The surface we are looking at is mostly helical: a nonpolar patch with aromatic side chains, bordered by acidic residues and a loop. It belongs to a SWIM-type domain-containing protein from rosids, and a 77-residue minibinder covers it with its second and third helices. Every structure and every verdict on binding here is computed, and none is measured.

Here is the target: MSESGSASSLVAETVWKEIESTRTVELWNTVSDDQLWTLHFIFGKNMEGAARIVDQRGVSRISGNPSGRFVFQVTGESPRKKDHYLCFPHHFCACYSFFYDVLNRRQQLSCKHQIAARLAASLGVYVELNVSDEELALLLSKI

And here is the starting binder: NKEEVKEIRKSLKEAYELADEIAPHLSDQDKVIFYQILDIRKSYLDSHPNPPQSVLRAWKRLIEILLKVFRVNKANN

Folding the sequences together gives this model.
């Protein structure tokens, strides 16, 4: 779902594109304090959650062979259950907050899992998991 | 420094005044998000009277982006 016409979405995208244009291949710690604060002012507590998830290596990229298609899997923060959510950072997350806060109530631009996946992708700080294209298709059919 | 903080507080007041002026022309989502951005910043300043330079620079950059976006959005009306 495109939100490119929304002023709020354009603000967030402007900041993301600046971060992505300066990314290095190796280390998430190259994101400047300025950029982290800018994301925090846009996303509030969701940014705090996303940073914790990335720091704990809670973002995996699941890549299908031989297509090279992929999806992110993001570990939830619940202390009682460690759920994993499939996530396409620009437009979808399988978590409750995406459906409730982002789609239904439209009070958030992104859930913390989307932010975590996008930040991890920008910094190259994710666990790589390789599966067959058939396994990837099965995984995605369960969304 | 104190002079930069004073300038930033003035710019925050001016940002709220601009938001109030343009709010009738914003979508419901844009109103919610725009005021959330300002409120997070105000809350930070109220609890940190001498913020680090990185915070001051981030705020200056974010205000520049907000103004650009709202000028474009206003022109499309």
């Amino acid at each position: 779902m495109s939100e490119s016409g929304s002023a709020s979405s354009l603000v967030a995208e402007t900041v993301w594109k600046e971060i992505e244009s300066t990314r290095t291949v190796e280390l998430w710690n190259t994101v400047s304090d300025d950029q982290l604060w800018t994301l925090h002012f846009i996303f509030g507590k969701n940014m705090e959650g996303a940073a914790r998830i990335v720091d704990q290596r809670g973002v995996s990229r699941i890549s299908g062979n031989p297509s090279g298609r992929f999806v992110f899997q993001v570990t939830g923060e619940s202390p009682r259950k460690k759920d994993h959510y499939l996530c396409f950072p620009h437009h979808f997350c399988a978590c409750y907050s995406f459906f409730y806060d982002v789609l239904n109530r439209r009070q958030q631009l992104s859930c913390k899992h989307q932010i975590a996946a996008r930040l991890a992708a920008s910094l190259g700080v994710y666990v790589e998991l390789n599966v067959s294209d058939e396994e990837l298709a099965l995984l995605l059919s369960k969304i | 420094n104190k002079e930069e903080v004073k300038e930033i507080r003035k710019s925050l007041k001016e940002a709220y005044e601009l938001a109030d002026e343009i709010a009738p022309h914003l979508s419901d989502q844009d109103k919610v998000i725009f005021y959330q951005i300002l409120d997070i910043r105000k809350s930070y300043l109220d609890s940190h009277p001498n913020p680090p330079q990185s915070v001051l620079r981030a705020w200056k950059r974010l205000i520049e982006i907000l103004l650009k976006v709202f000028r474009v959005n206003k022109a499309n009306n």

The binder's helix 2 runs from target A7 and S8 and the loop around Q107, across I42 and F41, to W37. Helix 3 comes back over target D34 and T38, past E18 and V11, to A7. We compare each mutant with the parent sequence, meaning the best design up to that point.

We begin in helix 2 with I40R, which replaces an isoleucine resting against target F41. With I40R applied, predicted binding to the target is greatly enhanced. The arginine keeps the F41 contact, reaches target G44 and hydrogen bonds to the backbone of target I42. Binder F34 also settles against target A7, S8 and V11. Arginine probably suits this spot because its hydrocarbon stem can cover the ring while its tip donates to the backbone at the end of a target helix. I40R joins the parent sequence.

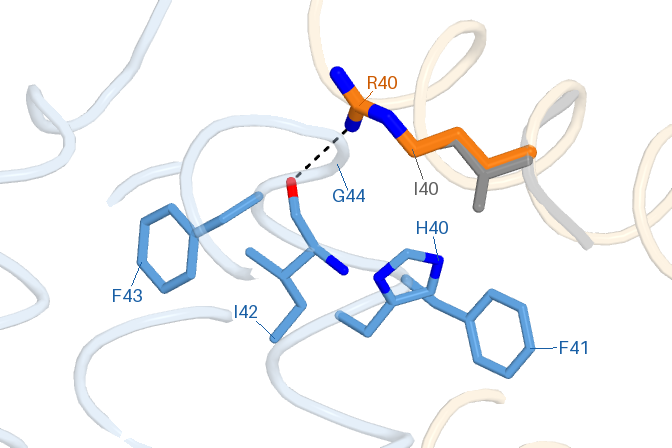
I40R beside target H40 through G44, with the old side chain in gray, the new one in orange and target residues in blue. The close-ups each come from a single predicted structure, whose polar contacts are dashed; a bond that most other predictions lack is treated as absent in the text.

One turn back, Q36M replaces a glutamine that hydrogen bonds to the backbone of target Q107. This edit seems to diminish computed affinity. Methionine only grazes Q107, and binder I33 loses touch with target Q108. Methionine has no amide to offer, so the loop is presumably held less securely. We keep Q36.

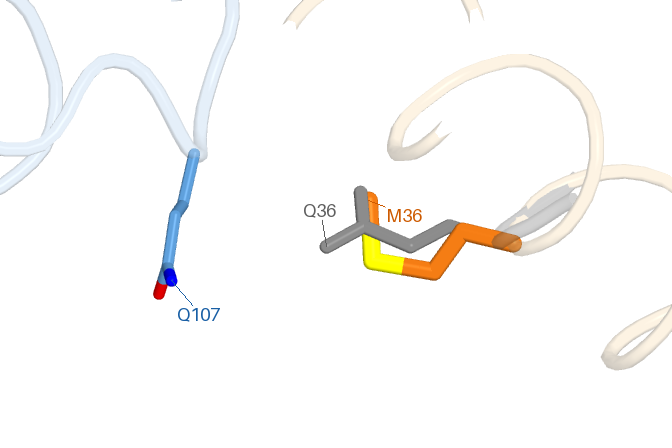
Q36M beside target Q107.

Near the start of helix 2, binder D30 lies against target A7 and hydrogen bonds to the backbone of A7 and S8, as well as to the S8 side chain. D30E lengthens it by one methylene. In the prediction, D30E likely disfavors complex formation, and strongly. The binder cannot be placed with confidence, so we have no new contacts to read. Since the charge is unchanged, I suspect that reach is the issue. Aspartate stays.

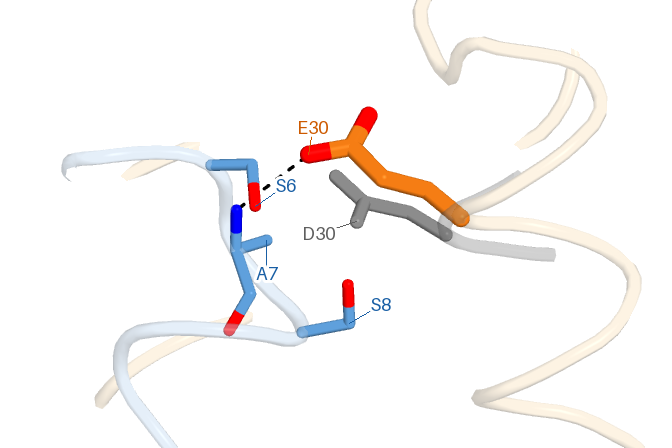
D30E with target S6, A7 and S8.

Over on helix 3, A58R puts a long, charged side chain where alanine nestles among target D34, W37 and T38. With A58R applied, binding is expected to fall sharply, and no reliable arrangement of the complex emerges. You might imagine arginine pairing with D34, but the helices probably sit too close here to admit it. We keep the alanine.

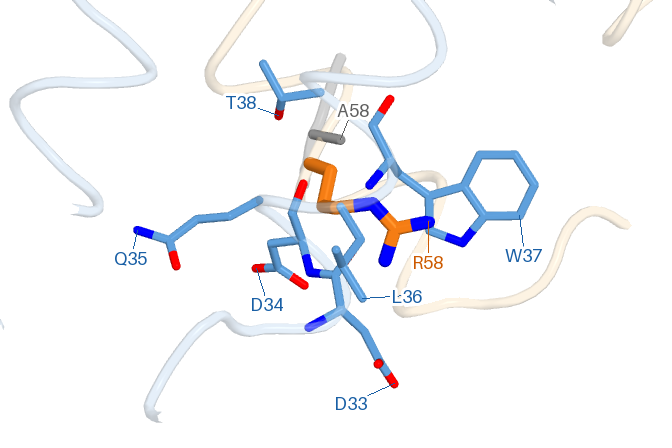
A58R laid onto the pose of the parent sequence, with target D33 through T38.

Toward the end of that helix, N73E replaces an asparagine that just brushes target A7. N73E seems to enhance modelled affinity. The glutamate makes fuller contact with A7, while binder F34 loses its contact with target V11. A longer side chain may fit this edge better, though these small shifts are thin evidence for a cause. The parent sequence now carries I40R/N73E.

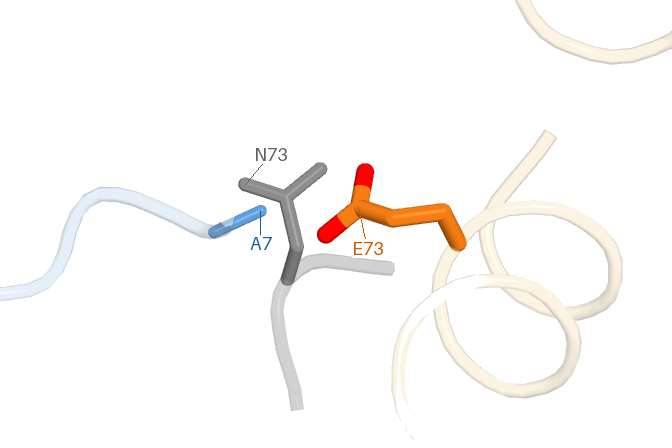
N73E beside target A7, with the earlier binder laid onto the new pose.

On this background we meet D30E again. The aspartate now touches target A7 and hydrogen bonds to both the backbone and the side chain of target S8. Once more, D30E is predicted to weigh heavily against complex formation, and it yields no trustworthy placement. The apparent need for a short side chain persists with E73 present, so D30 remains.

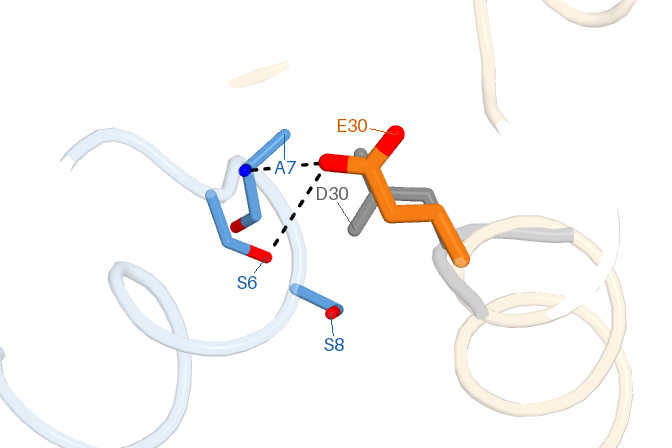
D30E in the I40R/N73E background, with target S6, A7 and S8.

Y44F removes the hydroxyl from a helix 2 tyrosine that leans on target W37 and F41. With Y44F applied, predicted binding is roughly maintained. Phenylalanine meets the same aromatic partners, which suggests that the ring does the packing and the hydroxyl adds little. The parent sequence keeps its tyrosine.

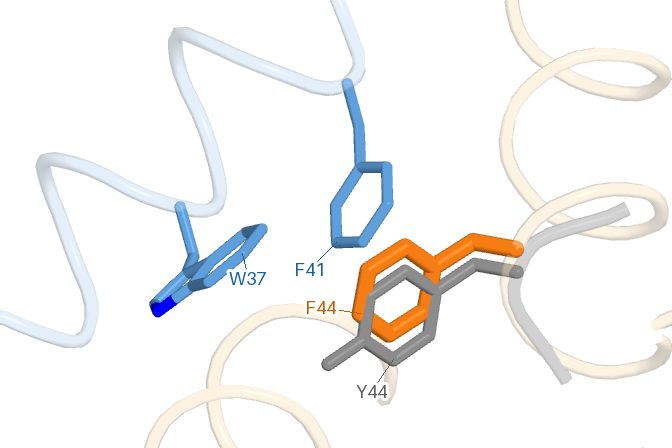
Y44F with target W37 and F41.

Now consider R40N, which shortens the binder side chain that spans target F41 and G44 and bonds to the backbone of I42. R40N seems to weaken computed affinity. Asparagine still touches F41 and hydrogen bonds to its backbone, but the links to G44 and I42 are gone, and binder F34 comes away from target S8. Taken with the original isoleucine, this suggests that the position rewards length and hydrogen bonding together. Arginine stays.

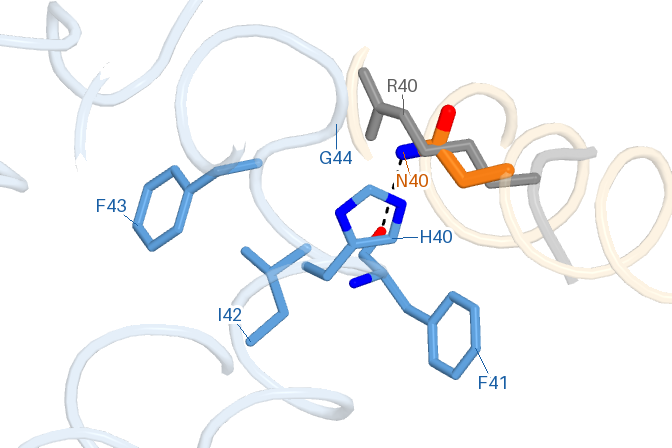
R40N beside target H40 through G44.

I33L swaps one isomer for another in helix 2, where the isoleucine fits between target S8 and the loop residues Q108 and L109. I33L likely disfavors complex formation, by a wide computed margin. Leucine retains S8 and L109 but misses Q108. Binder V32 and Q36 both lose their hold on target Q107, although F34 regains target V11. Moving the branch point appears to loosen the binder's grip along the loop, so we retain I33.

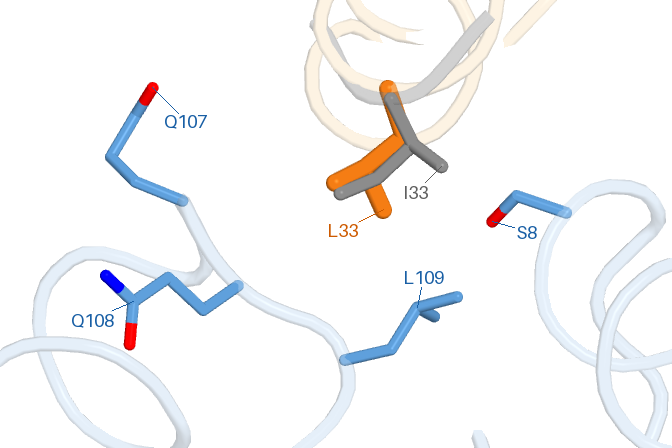
I33L with target S8, Q107, Q108 and L109.

A turn further along, I37Y puts an aromatic ring in place of an isoleucine that meets target I42. With I37Y applied, modelled binding is much reduced. Yet the tyrosine keeps I42, adds target V11 and hydrogen bonds to the backbone of target S8, while binder L62 picks up target F41. These contacts do not explain the result. Perhaps a bulky ring with a polar tip is costly to bury here. I37 stays.

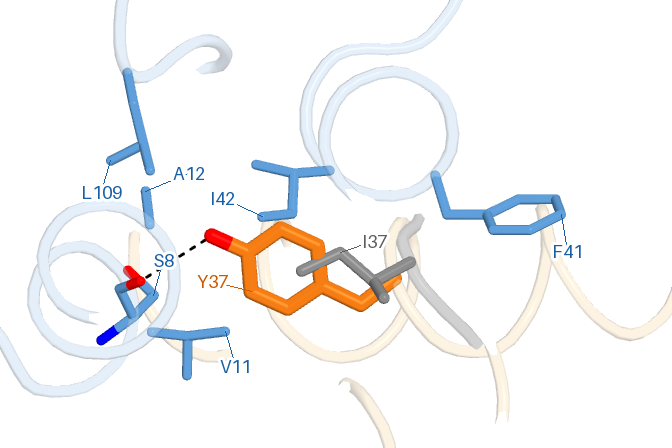
I37Y among target S8, V11, A12, F41, I42 and L109.

A58L offers a nonpolar replacement for the binder alanine enclosed by target D34, W37 and T38. This edit seems to cut predicted affinity severely, and the binder's position becomes uncertain. Charged arginine and greasy leucine fare alike, so size is the likeliest common cause. The parent sequence is unchanged.

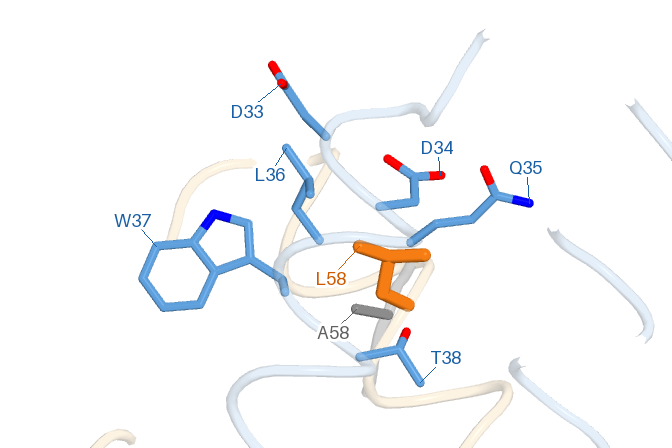
A58L laid onto the pose of the parent sequence, with target D33 through T38.

D30N keeps the shape of the binder aspartate at target A7 and S8 but removes its charge. D30N is expected to disfavor complex formation, though less drastically than glutamate. Asparagine preserves the hydrogen bonds to S8 but loses the packing against A7, and elsewhere binder W59 meets target F41. A plausible reading is that a negative charge suits the start of this target helix, where backbone NH groups lie exposed. We stay with aspartate.

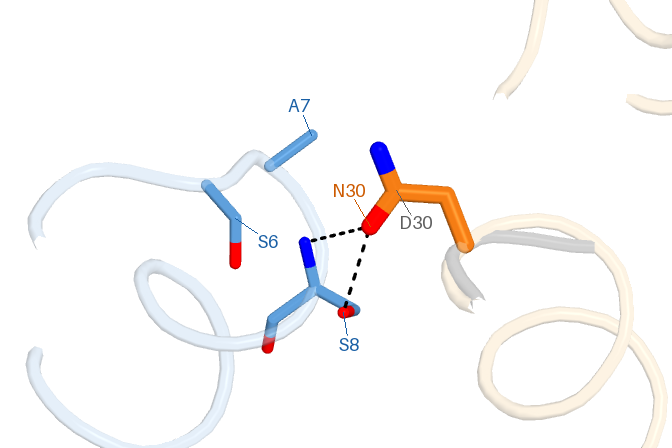
D30N with target S6, A7 and S8.

What about D30I, which trades that aspartate, with its hydrogen bonds to target S8, for a branched hydrocarbon? With D30I applied, predicted binding drops steeply, and we get no dependable model of the complex. An isoleucine side chain cannot accept hydrogen bonds, so it would presumably leave the target's donors without a partner. This mutant is set aside.

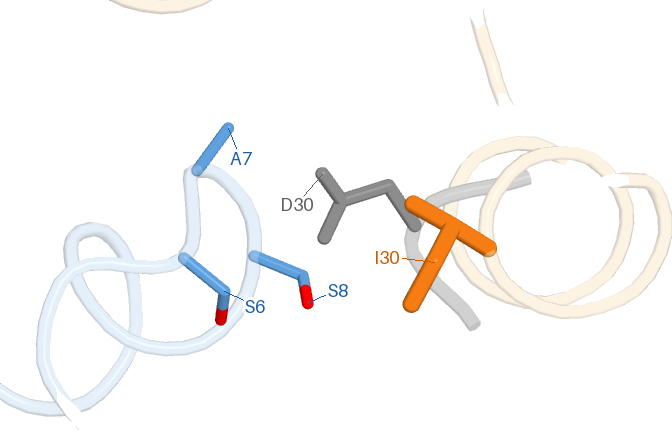
D30I laid onto the pose of the parent sequence, with target S6, A7 and S8.

D30H brings an imidazole ring to the same site against target A7 and S8. D30H seems to diminish computed affinity greatly, again without a credible docking arrangement. Histidine can hydrogen bond, but it is larger and has no negative charge, which fits the idea that both size and charge matter here. D30 is retained.

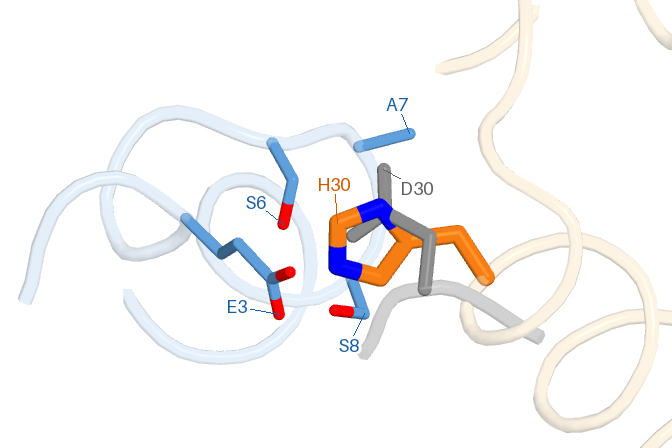
D30H with target E3, S6, A7 and S8.

In the middle of helix 3, R61Y replaces an arginine that forms a salt bridge with target E18. R61Y likely disfavors complex formation, and the predicted loss is large. The resulting structure is too uncertain to interpret. Tyrosine cannot supply the positive charge, and its rigid ring may also fit poorly, but this mutant cannot separate those effects. We keep R61.

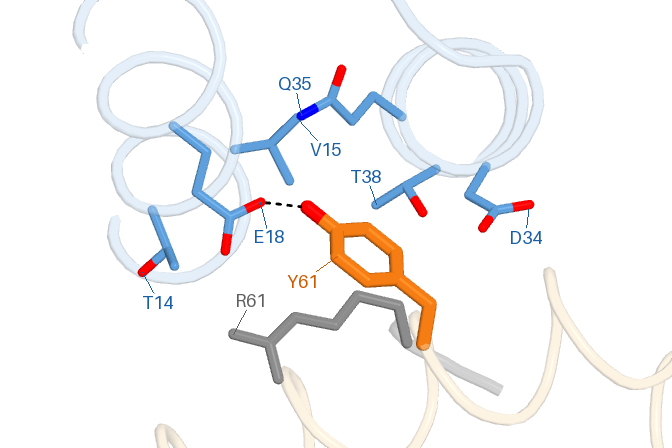
R61Y with target T14, V15, E18, D34, Q35 and T38.

E73V exchanges the binder glutamate lying against target A7 for a short, nonpolar side chain. With E73V applied, binding is expected to stay about level. Valine only skims A7, much as asparagine does, so neither the closer contact nor the charge readily explains glutamate's advantage over asparagine. E73 remains in the parent sequence.

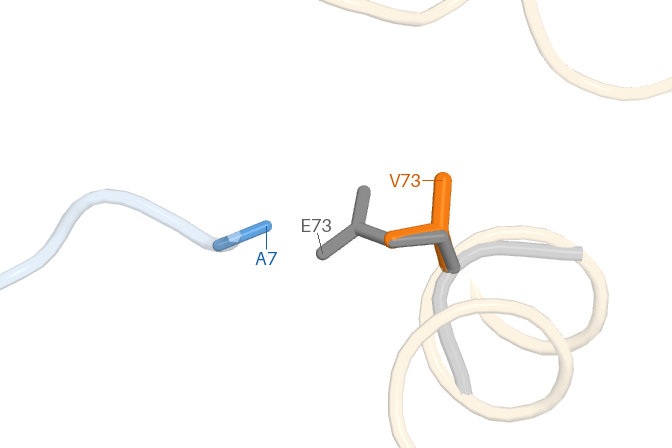
E73V beside target A7.

Back on helix 2, R41M replaces a binder arginine that rests on target F41. R41M seems to enhance predicted affinity. Methionine lies against the same ring, and binder W59 now touches it too. A flexible, uncharged side chain is probably a better neighbor for that phenylalanine. The W59 contact may help, but it also appears with D30N, so it is no guarantee of a gain. We carry R41M forward.

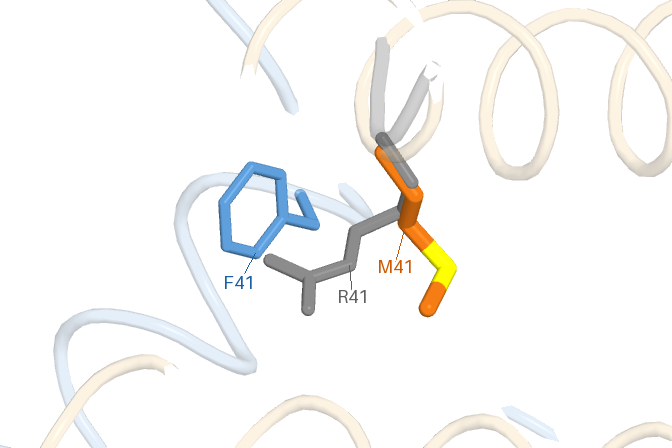
R41M beside target F41.

That makes I40R/R41M/N73E the best design of the series. It ranks far above the start in predicted binding, and its interface is modelled with confidence.

Here is its sequence: NKEEVKEIRKSLKEAYELADEIAPHLSDQDKVIFYQILDRMKSYLDSHPNPPQSVLRAWKRLIEILLKVFRVEKANN

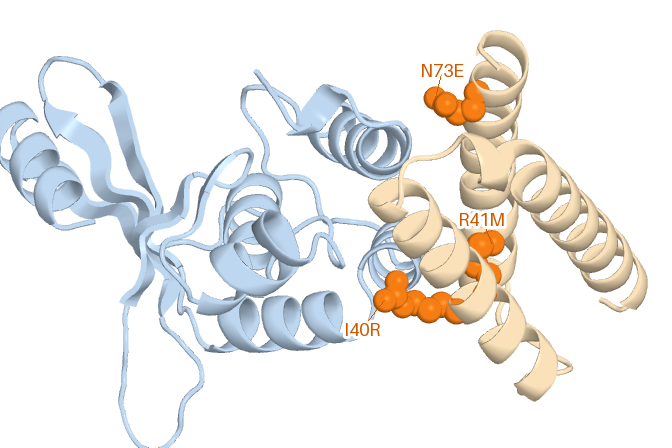
The whole final complex, with the target in pale blue, the binder in pale orange and the side chains changed by I40R/R41M/N73E as orange spheres.

So what does this target want from a binder? Around target F41, the predictions favor nonpolar cover, with methionine at binder position 41 and either tyrosine or phenylalanine at 44. Beside these they favor arginine at 40, long enough to cross the ring and bond to the backbone beyond. They also favor well-matched polar anchors: a short, negative aspartate at 30 for target A7 and S8, glutamine at 36 for the backbone of target Q107, and arginine at 61 for target E18.

Where the fit looks close, the predictions prefer isoleucine at binder positions 33 and 37 and a small alanine at 58. Position 73 is more forgiving, with glutamate and valine about equal. Binder L62, I65, L66 and V69 complete the modelled nonpolar face, though no mutant tests them. The changes to avoid, on this computed evidence, are added bulk at 37 or 58, shifted branching at 33, a shorter side chain at 40, and replacement of the polar anchors, even by an edit as mild as aspartate to glutamate.